# Fitting an antibody Fv to a WYL domain-containing protein

How do you cover a surface that is greasy and charged at once? This site on a WYL domain-containing protein is built largely from β-strands and loops, where leucine, valine and alanine sit among charged side chains and exposed backbone. A binder has to bury the nonpolar parts without stranding the polar ones.

Target sequence: MNGLIAAAIEQRRLLKLVYSAGSRIVEPHVYGRTSDSKELLRCYQLAGESASRHRAGWKLLRARDVAAIEVLDVRFEPRAGYKPGDPAIRQVFARV

Starting Fv: VH: QVQLQQPGAELVMPGASVKLSCKASGYFSKNDQMHWVKQRPGEGLEWIGEIAVGKGVTNDNQKFKGKATLTVDKSSSTAYMQLSSLTSEDSAVYYCARRGGIIVSGFRVHYWGQGTSVTVSS VL: DIQMTQSPSSLSASLGGKVTITCKASQDLYGILAWYQHKPGKGPRLLIHYVSRLQPGIPSRFSGSGSGRDYSFSISNLEPVDIATYYCLQRFAALTFGAGTKLELK

Modelled complex:
């Protein structure tokens, strides 16, 4: 469990996530574990590198792929239409 | 007193490589990032890239891909940047910077080195 | 990548005066913008982060404002120690400095 991800969700702060392909700026909404013990972060990506063709939008990211985390001192409100339940995330560590 | 130490100057030959060092006081945190910045004489600051200290993963400015290689040695608390295939365009001052990933009481660790002046002899 | 357009490239101003420097981004930065001071022979110095938040020890005569794509930085009551080059830096994506503004006193 990554405490910086959990703290950012609880405080509703943006995260900068560093990956090998670059970095992402995200609104972290739900962080938890799957049934096969993988840790996932459901977030809205504002900017940065992405494996998909859409740079902004909802993403489901693997916590293991994150090389560094910076908690940004910028707050966000949960997105309209956000649903806190995520069938992929069985054990929730933090949610907005 | 000095938080990041860089050598003052390097004189190198065209076509060679140079490995610049940036030694931090104290131990790196696994959430720290080290940044490198270039400034040619009479020009502005230009970001080269960053390296995540914990996993050694880099995020580089596309302009410097193939030119600059960033590494870190956690045991010596030293970040490195290797510049390859040096030309006169690489003559510049190179700065390192340390930025922490954690805000504590509204404050984030953020320090700069004093820079290394690289001169590529003509 | 995000392009930063900083204006003006140079300024000449009187002691005790006020100057304003602007940066325009090619996209919304969500307030993830900083201002730096750089003097020859020294490392860059972070003055302001998140648009308007002064670093500890930075005098209140330095200020910043803006949102979206448009940001401003001001120095009031100019002192000789303010002679430097000033840069904006966006940290929303891969980092980009503005081209810089060289401040001189008349």
């Amino acid at each position: 469990m990554n405490g910086l991800i959990a703290a950012a969700i609880e405080q509703r702060r943006l995260l900068k996530l560093v990956y090998s392909a670059g970095s992402r700026i995200v609104e972290p909404h739900v962080y938890g574990r799957t049934s096969d013990s993988k840790e996932l972060l459901r977030c809205y990506q504002l900017a940065g590198e992405s494996a998909s063709r859409h740079r902004a939008g909802w993403k489901l990211l693997r916590a293991r792929d994150v090389a560094a985390i910076e908690v940004l001192d910028v707050r966000f409100e949960p997105r309209a239409g956000y649903k806190p339940g995520d069938p992929a995330i069985r054990q929730v560590f933090a949610r907005v | 007193q000095v938080q990041l130490q860089q050598p003052g100057a390097e004189l190198v030959m065209p076509g060679a490589s140079v490995k610049l060092s940036c030694k931090a006081s104290g131990y790196f945190s696994k959430n720290d990032q080290m940044h490198w910045v270039k400034q040619r004489p009479g020009e502005g600051l230009e970001w080269i890239g960053e390296i995540a200290v914990g996993k050694g993963v880099t995020n580089d400015n596309q302009k410097f891909k193939g030119k600059a290689t960033l590494t870190v040695d956690k045991s010596s608390s030293t970040a490195y940047m290797q510049l390859s295939s040096l030309t006169s365009e690489d003559s510049a001052v190179y700065y390192c910077a340390r930025r922490g990933g954690i805000i504590v009481s509204g404050f984030r660790v953020h320090y700069w080195g004093q820079g290394t002046s690289v001169t590529v002899s003509s | 990548d995000i392009q930063m357009t900083q204006s003006p490239s140079s300024l000449s101003a009187s002691l005790g005066g006020k100057v304003t420097i602007t940066c325009k981004a090619s996209q919304d930065l969500y307030g993830i913008l900083a201002w730096y001071q750089h003097k020859p022979g020294k490392g860059p110095r972070l003055l302001i982060h998140y648009v308007s938040r002064l670093q500890p020890g930075i005098p209140s005569r330095f200020s910043g404002s803006g949102s979206g794509r448009d940001y401003s930085f001001s120095i009031s009551n100019l002192e000789p120690v303010d002679i430097a080059t000033y840069y904006c830096l966006q940290r929303f994506a891969a980092l980009t400095f503005g081209a810089g503004t060289k401040l001189e006193l008349k």

All structures and outcomes here were computed, and none came from an experiment. Numbering runs sequentially along each chain. Each round applied its swaps to the current lead, initially the starting Fv.

## Round 1

Heavy-chain A52→P and V57→T, with light-chain Y50→T and F92→R, were strongly disfavored by the calculation. The heavy-chain pair had rested on the target's A67, Y50 on its L72–V74 stretch, and F92 on its I25, L46 and A47. The variant had no reliable placement, so I could not single out a cause.

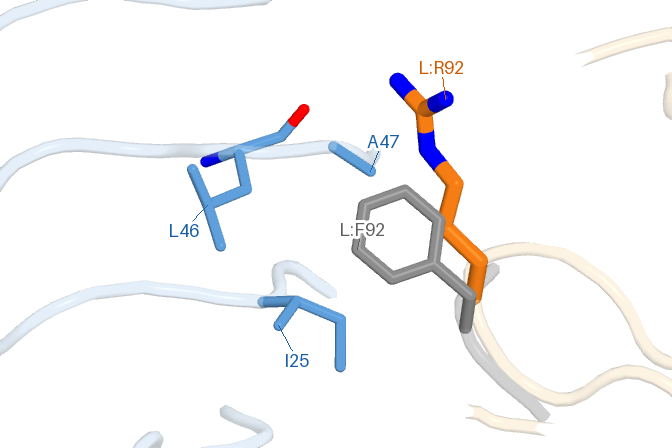
Light-chain F92→R, overlaid on the earlier complex near target I25, L46 and A47, with the old side chain gray, the new one orange and target residues blue. Dashes in these pictures mark polar contacts in a single prediction; some don't hold up in repeat predictions, and the text doesn't count them.

## Round 2

Heavy-chain V57→T plus light-chain F92→Y was predicted to impair binding severely, again without a dependable bound structure. Each swap brought a hydroxyl to a largely nonpolar contact, at the target's A67 and I25 respectively. Burying either could be costly, but they were not tested apart.

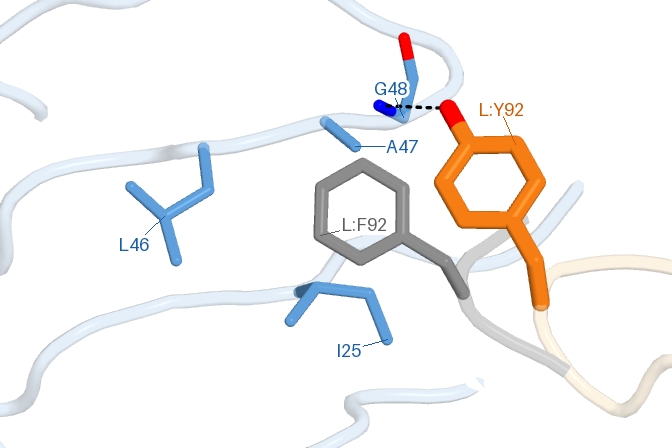
Light-chain F92→Y beside target I25, L46, A47 and G48.

## Round 3

With light-chain I32→N alone, the Fv was far less likely to bind, by the model. The isoleucine had only grazed the target's L14, I25, L72 and V74, yet the variant could not be placed with confidence. A polar amide probably suited that greasy neighborhood poorly.

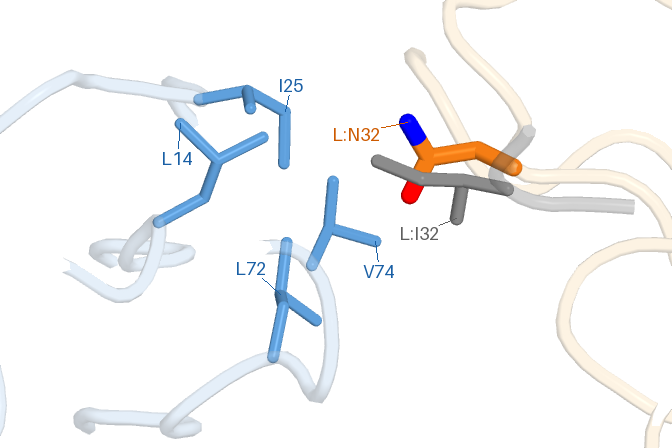
Light-chain I32→N, overlaid on the earlier complex near target L14, I25, L72 and V74.

## Round 4

Heavy-chain Q33→L made the modelled interaction much stronger. Glutamine had lain against the target's A68, and leucine kept that contact while reaching V18 too. A hydrocarbon side chain plausibly covered these nonpolar residues without the cost of burying an amide. This became the current lead.

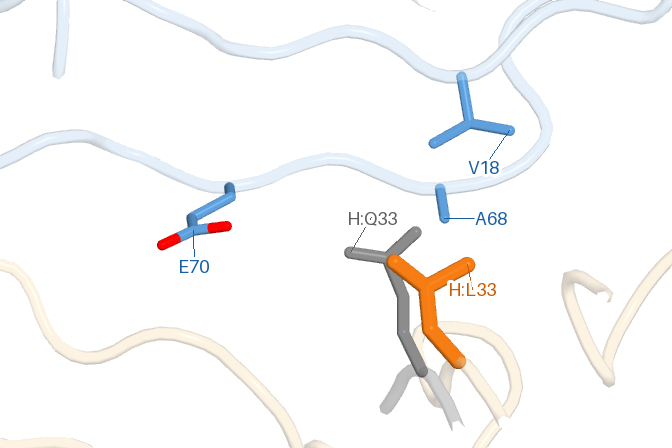
Heavy-chain Q33→L with target V18, A68 and E70.

## Round 5

Heavy-chain G54→Y left predicted binding essentially unchanged. Neither residue made lasting contact with the target, so the ring apparently had nothing to work on. The current lead kept its glycine.

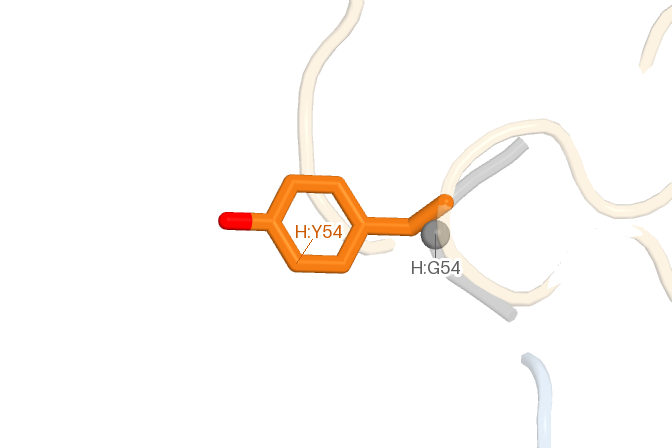
Heavy-chain G54→Y, with no target residue close enough to draw.

## Round 6

The calculation heavily disfavored heavy-chain K55→D, V57→Y and V104→Q combined with light-chain Y50→N. In the current lead, K55 hydrogen-bonded to the backbone of target R64 and V66, while Y50 covered target L72–V74. Aspartate cannot donate such bonds, and asparagine offers less surface than tyrosine. With no trustworthy complex, those remained possible explanations only.

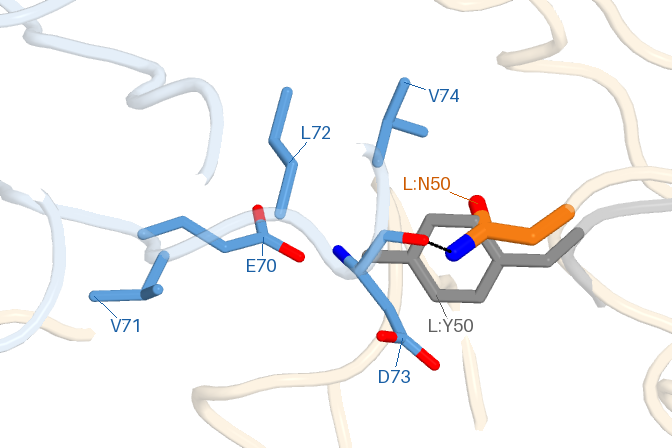
Light-chain Y50→N along target E70 through V74.

## Round 7

Heavy-chain N31→S, L33→D, V57→H and G106→R together were predicted to impair binding badly, and no convincing arrangement emerged. N31 had hydrogen-bonded to the backbone of target I69, and L33 had covered target V18 and A68. Putting a carboxylate on that nonpolar patch was a reasonable suspect, though any of the swaps could have contributed.

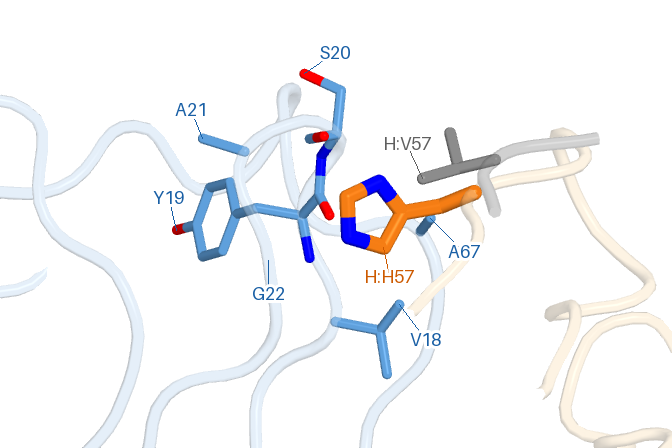
Heavy-chain V57→H, overlaid on the earlier complex near target V18 through G22 and A67.

## Round 8

Under heavy-chain V57→H and V104→R plus light-chain Y50→W and F92→L, the modelled interaction got much weaker. H57 added a hydrogen bond to the backbone of target S20, while R104 found no steady partner. W50 still covered target L72–V74 but lacked tyrosine's bond to the D73 backbone, and L92 no longer reached target L46. Heavy-chain A52 also lost target A67. No one swap could be blamed.

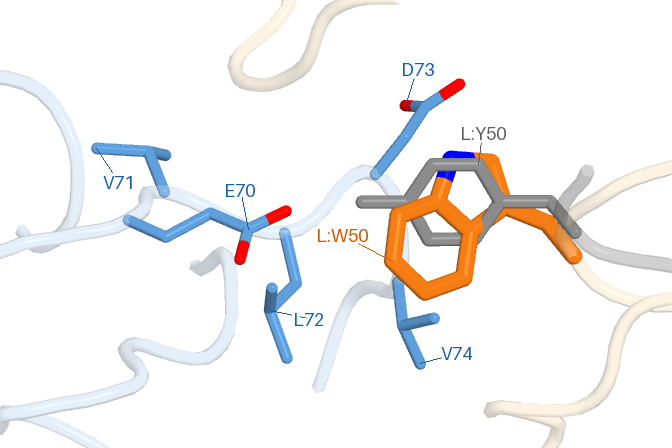
Light-chain Y50→W along target E70 through V74.

## Round 9

Light-chain F92→L with L95→Y was predicted to improve binding. L92 held the target's I25 and A47 but gave up L46, and Y95 only brushed target K16 and E70.

The Fv also shifted. Heavy-chain E50 formed a salt bridge with target K16, and heavy-chain G101 made a backbone hydrogen bond to target V71, while heavy-chain L33 left target A68. The benefit may have come from this reseating. Both swaps entered the current lead, so F92→L, seen earlier in a poor combination, was at least tolerable here.

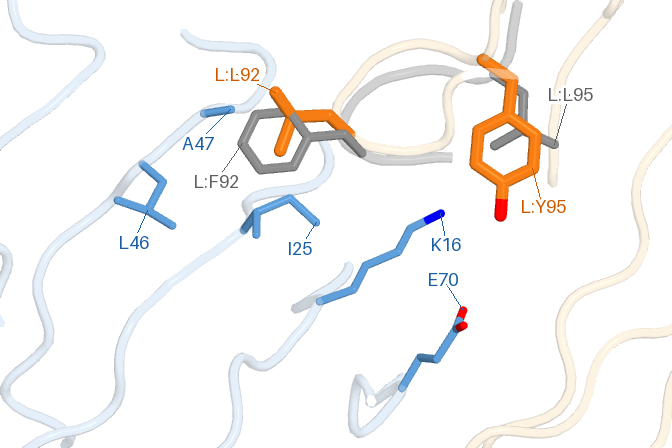
Light-chain F92→L and L95→Y with target K16, I25, L46, A47 and E70.

## Round 10

Light-chain Q55→A made no real difference to predicted binding. The position had no sustained target contact before or after, and a lost contact between heavy-chain N31 and target I69 seemed to matter little. The swap was not kept.

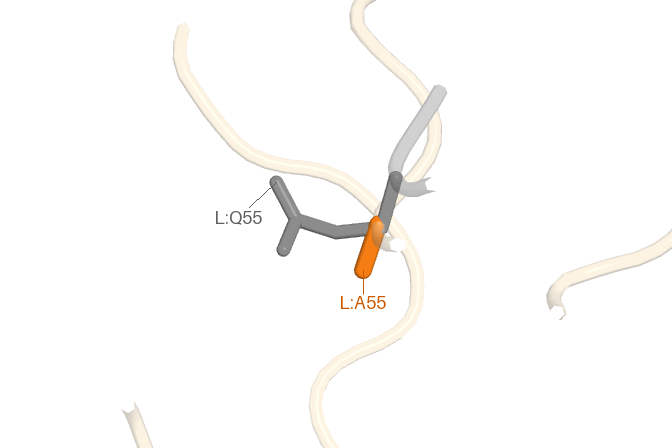
Light-chain Q55→A, with no target residue within drawing range.

## Round 11

Heavy-chain A52→L was disfavored by the calculation. Alanine had touched the target's A67, and leucine added V18 and A68. However, heavy-chain N31 lost its hold on target I69, backbone hydrogen bond included, and heavy-chain L33 lost target V18. The larger side chain seemed to gain contact by displacing its neighbors.

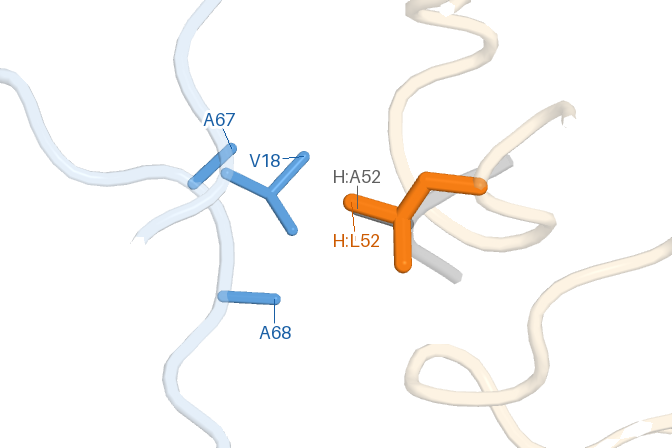
Heavy-chain A52→L against target V18, A67 and A68.

## Round 12

Heavy-chain L33→E left the Fv much less likely to bind, by the model. Glutamate formed a salt bridge with target K16, but gave up leucine's contact with V18 and sat near the like-charged E70. Heavy-chain E50 also lost its hydrogen bond to target S23. Repulsion and lost nonpolar cover probably outweighed the new ion pair, consistent with leucine's earlier advantage over glutamine.

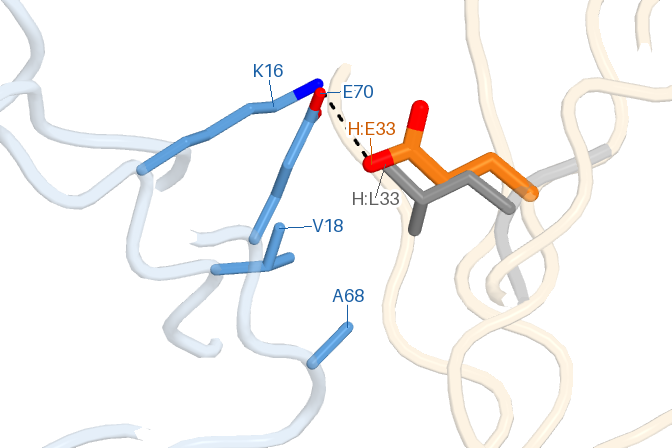
Heavy-chain L33→E among target K16, V18, A68 and E70.

## Round 13

Light-chain Y30→V, I32→L, R53→K and R91→E strengthened the modelled interaction. L32 settled against target I25 and L72, which isoleucine had merely skimmed, whereas V30 had only a faint touch where tyrosine had leaned on target L46. K53 preserved the salt bridge to target D73 but not arginine's backbone hydrogen bond.

Light-chain R91, paired with target E70 at the start, by now only brushed I25, as did its replacement. Elsewhere, heavy-chain L33 gained contact with target E70 and heavy-chain R108 lost its salt bridge to it. Better nonpolar fit at L32 was plausible but not isolated. All four swaps joined the current lead.

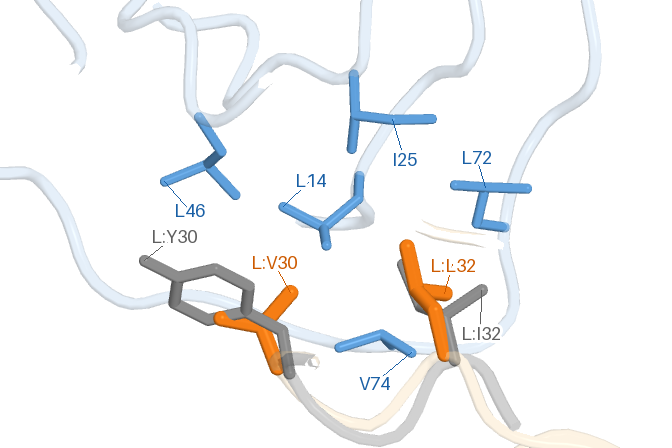
Light-chain I32→L and Y30→V with target L14, I25, L46, L72 and V74.

## Round 14

Heavy-chain R99→E was predicted to impair binding. A salt bridge with target E70 gave way to two acids side by side. Heavy-chain R108 picked up the pairing with E70 but lost its hydrogen bond to the target's V71 backbone, so the exchange apparently did not cover the loss.

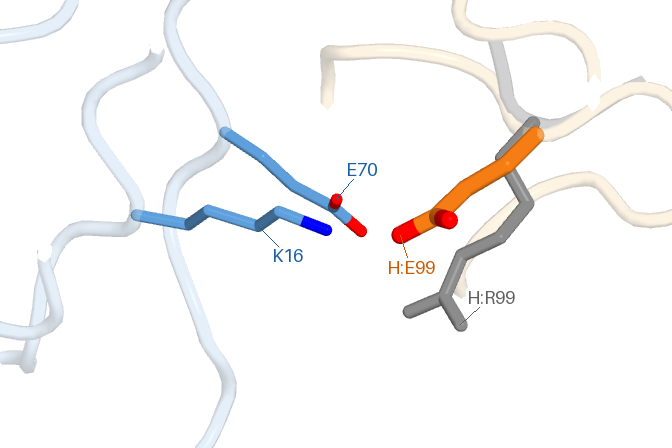
Heavy-chain R99→E near target K16 and E70.

## Round 15

With heavy-chain R99→Q, the modelled interaction got weaker. Glutamine hydrogen-bonded to target E70, and heavy-chain R108 again traded its bond to target V71 for the salt bridge. Since a neutral residue also fell short, repulsion alone could not explain both results. The positive charge itself seemed useful here.

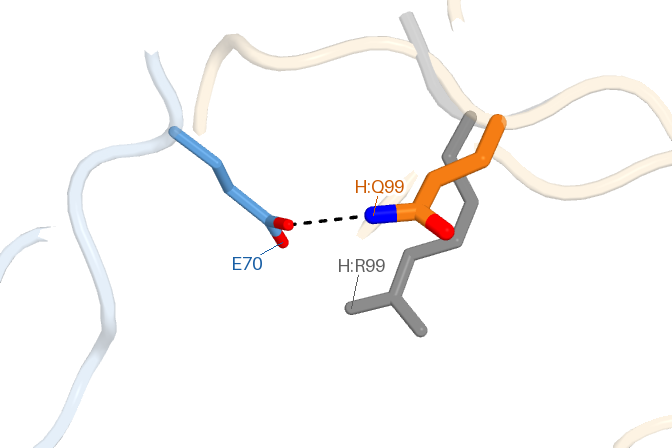
Heavy-chain R99→Q facing target E70.

## Round 16

Heavy-chain K30→I and R108→K were about neutral in the calculation. Position 30 stayed on the fringe near target A67. K108 retained the bond to the target's V71 backbone and added a salt bridge with E70, while heavy-chain L33 and A52 lost contact with target E70 and A67, respectively. Gains and losses may have cancelled, and the current lead stood.

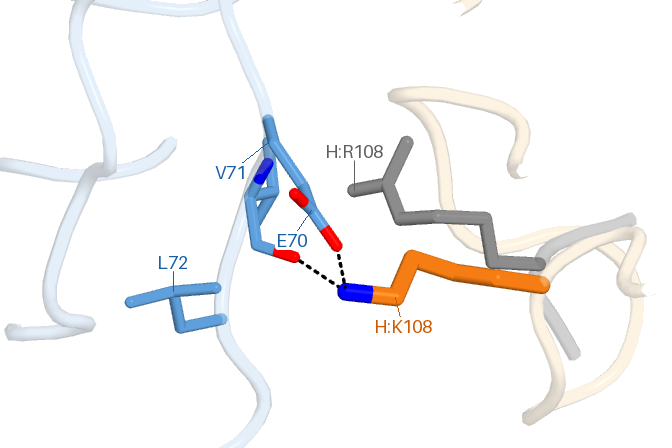
Heavy-chain R108→K beside target E70, V71 and L72.

## Round 17

The calculation strongly disfavored heavy-chain A52→I. Isoleucine reached the target's V18 and A68 but abandoned A67. As with leucine, heavy-chain N31 lost its bond to target I69 and heavy-chain L33 was dislodged from target V18. Crowding again looked likely, perhaps made worse by branching next to the backbone.

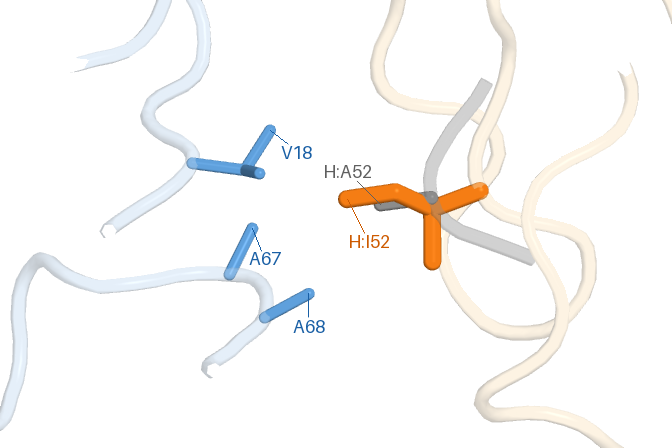
Heavy-chain A52→I against target V18, A67 and A68.

## Round 18

Heavy-chain R99→Y with light-chain L32→P, Y50→A and Y95→S made binding far less likely, by the model. Y99 touched target E70 without a salt bridge, and P32 lost target I25. A50 kept only a contact with target D73, shedding L72, V74 and the backbone hydrogen bond. S95 lost the hydrogen bond that Y95 by then made to target K16. The damage was probably shared.

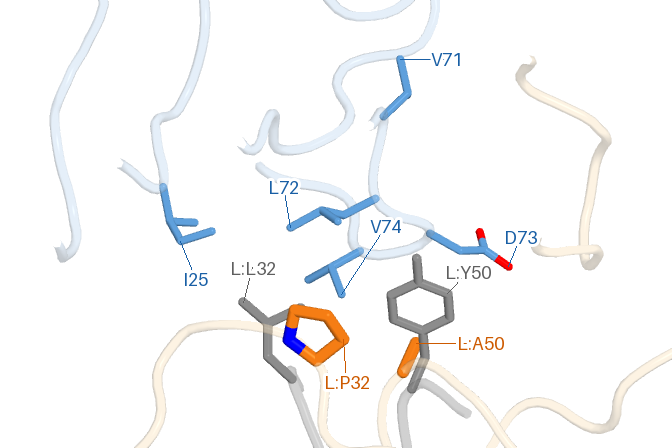
Light-chain Y50→A and L32→P with target I25 and V71 through V74.

## The resulting design

The best design was the lead from round 13, carrying heavy-chain Q33→L and light-chain Y30→V, I32→L, R53→K, R91→E, F92→L and L95→Y. Its interface was modelled with confidence, and it was predicted to bind far better than the starting Fv.

Final Fv: VH: QVQLQQPGAELVMPGASVKLSCKASGYFSKNDLMHWVKQRPGEGLEWIGEIAVGKGVTNDNQKFKGKATLTVDKSSSTAYMQLSSLTSEDSAVYYCARRGGIIVSGFRVHYWGQGTSVTVSS VL: DIQMTQSPSSLSASLGGKVTITCKASQDLVGLLAWYQHKPGKGPRLLIHYVSKLQPGIPSRFSGSGSGRDYSFSISNLEPVDIATYYCLQELAAYTFGAGTKLELK

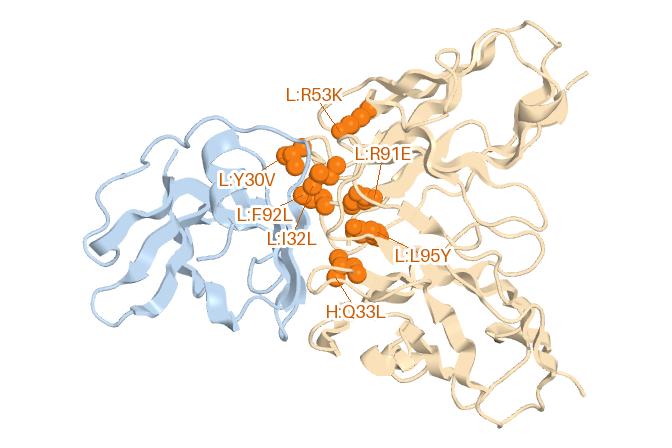
The whole final complex, with the target pale blue, the binder pale orange and side chains that differ from the start as orange spheres.

## What this target wants

The predictions favored nonpolar side chains of the right size over the greasy patches. The clearest cases were leucine at heavy-chain 33, over target V18, and a small alanine at heavy-chain 52, against target A67. Leucines at light-chain 32 and 92 covered target I25, L72 and A47, though both arrived with other swaps.

For the charges, they favored arginine at heavy-chain 99 opposite target E70. The best model also paired light-chain K53 with target D73, and heavy-chain E50 and light-chain Y95 with target K16. Heavy-chain N31, heavy-chain R108 and light-chain Y50 bonded to the target backbone at I69, V71 and D73. Every variant replacing light-chain Y50 or heavy-chain V57 fared badly, but neither was changed alone.

By these predictions, avoid an acid at heavy-chain 33, bulk at heavy-chain 52, loss of the positive charge at heavy-chain 99, and a polar amide at light-chain 32. Expect little from positions that do not reach the target, and check what any new contact displaces.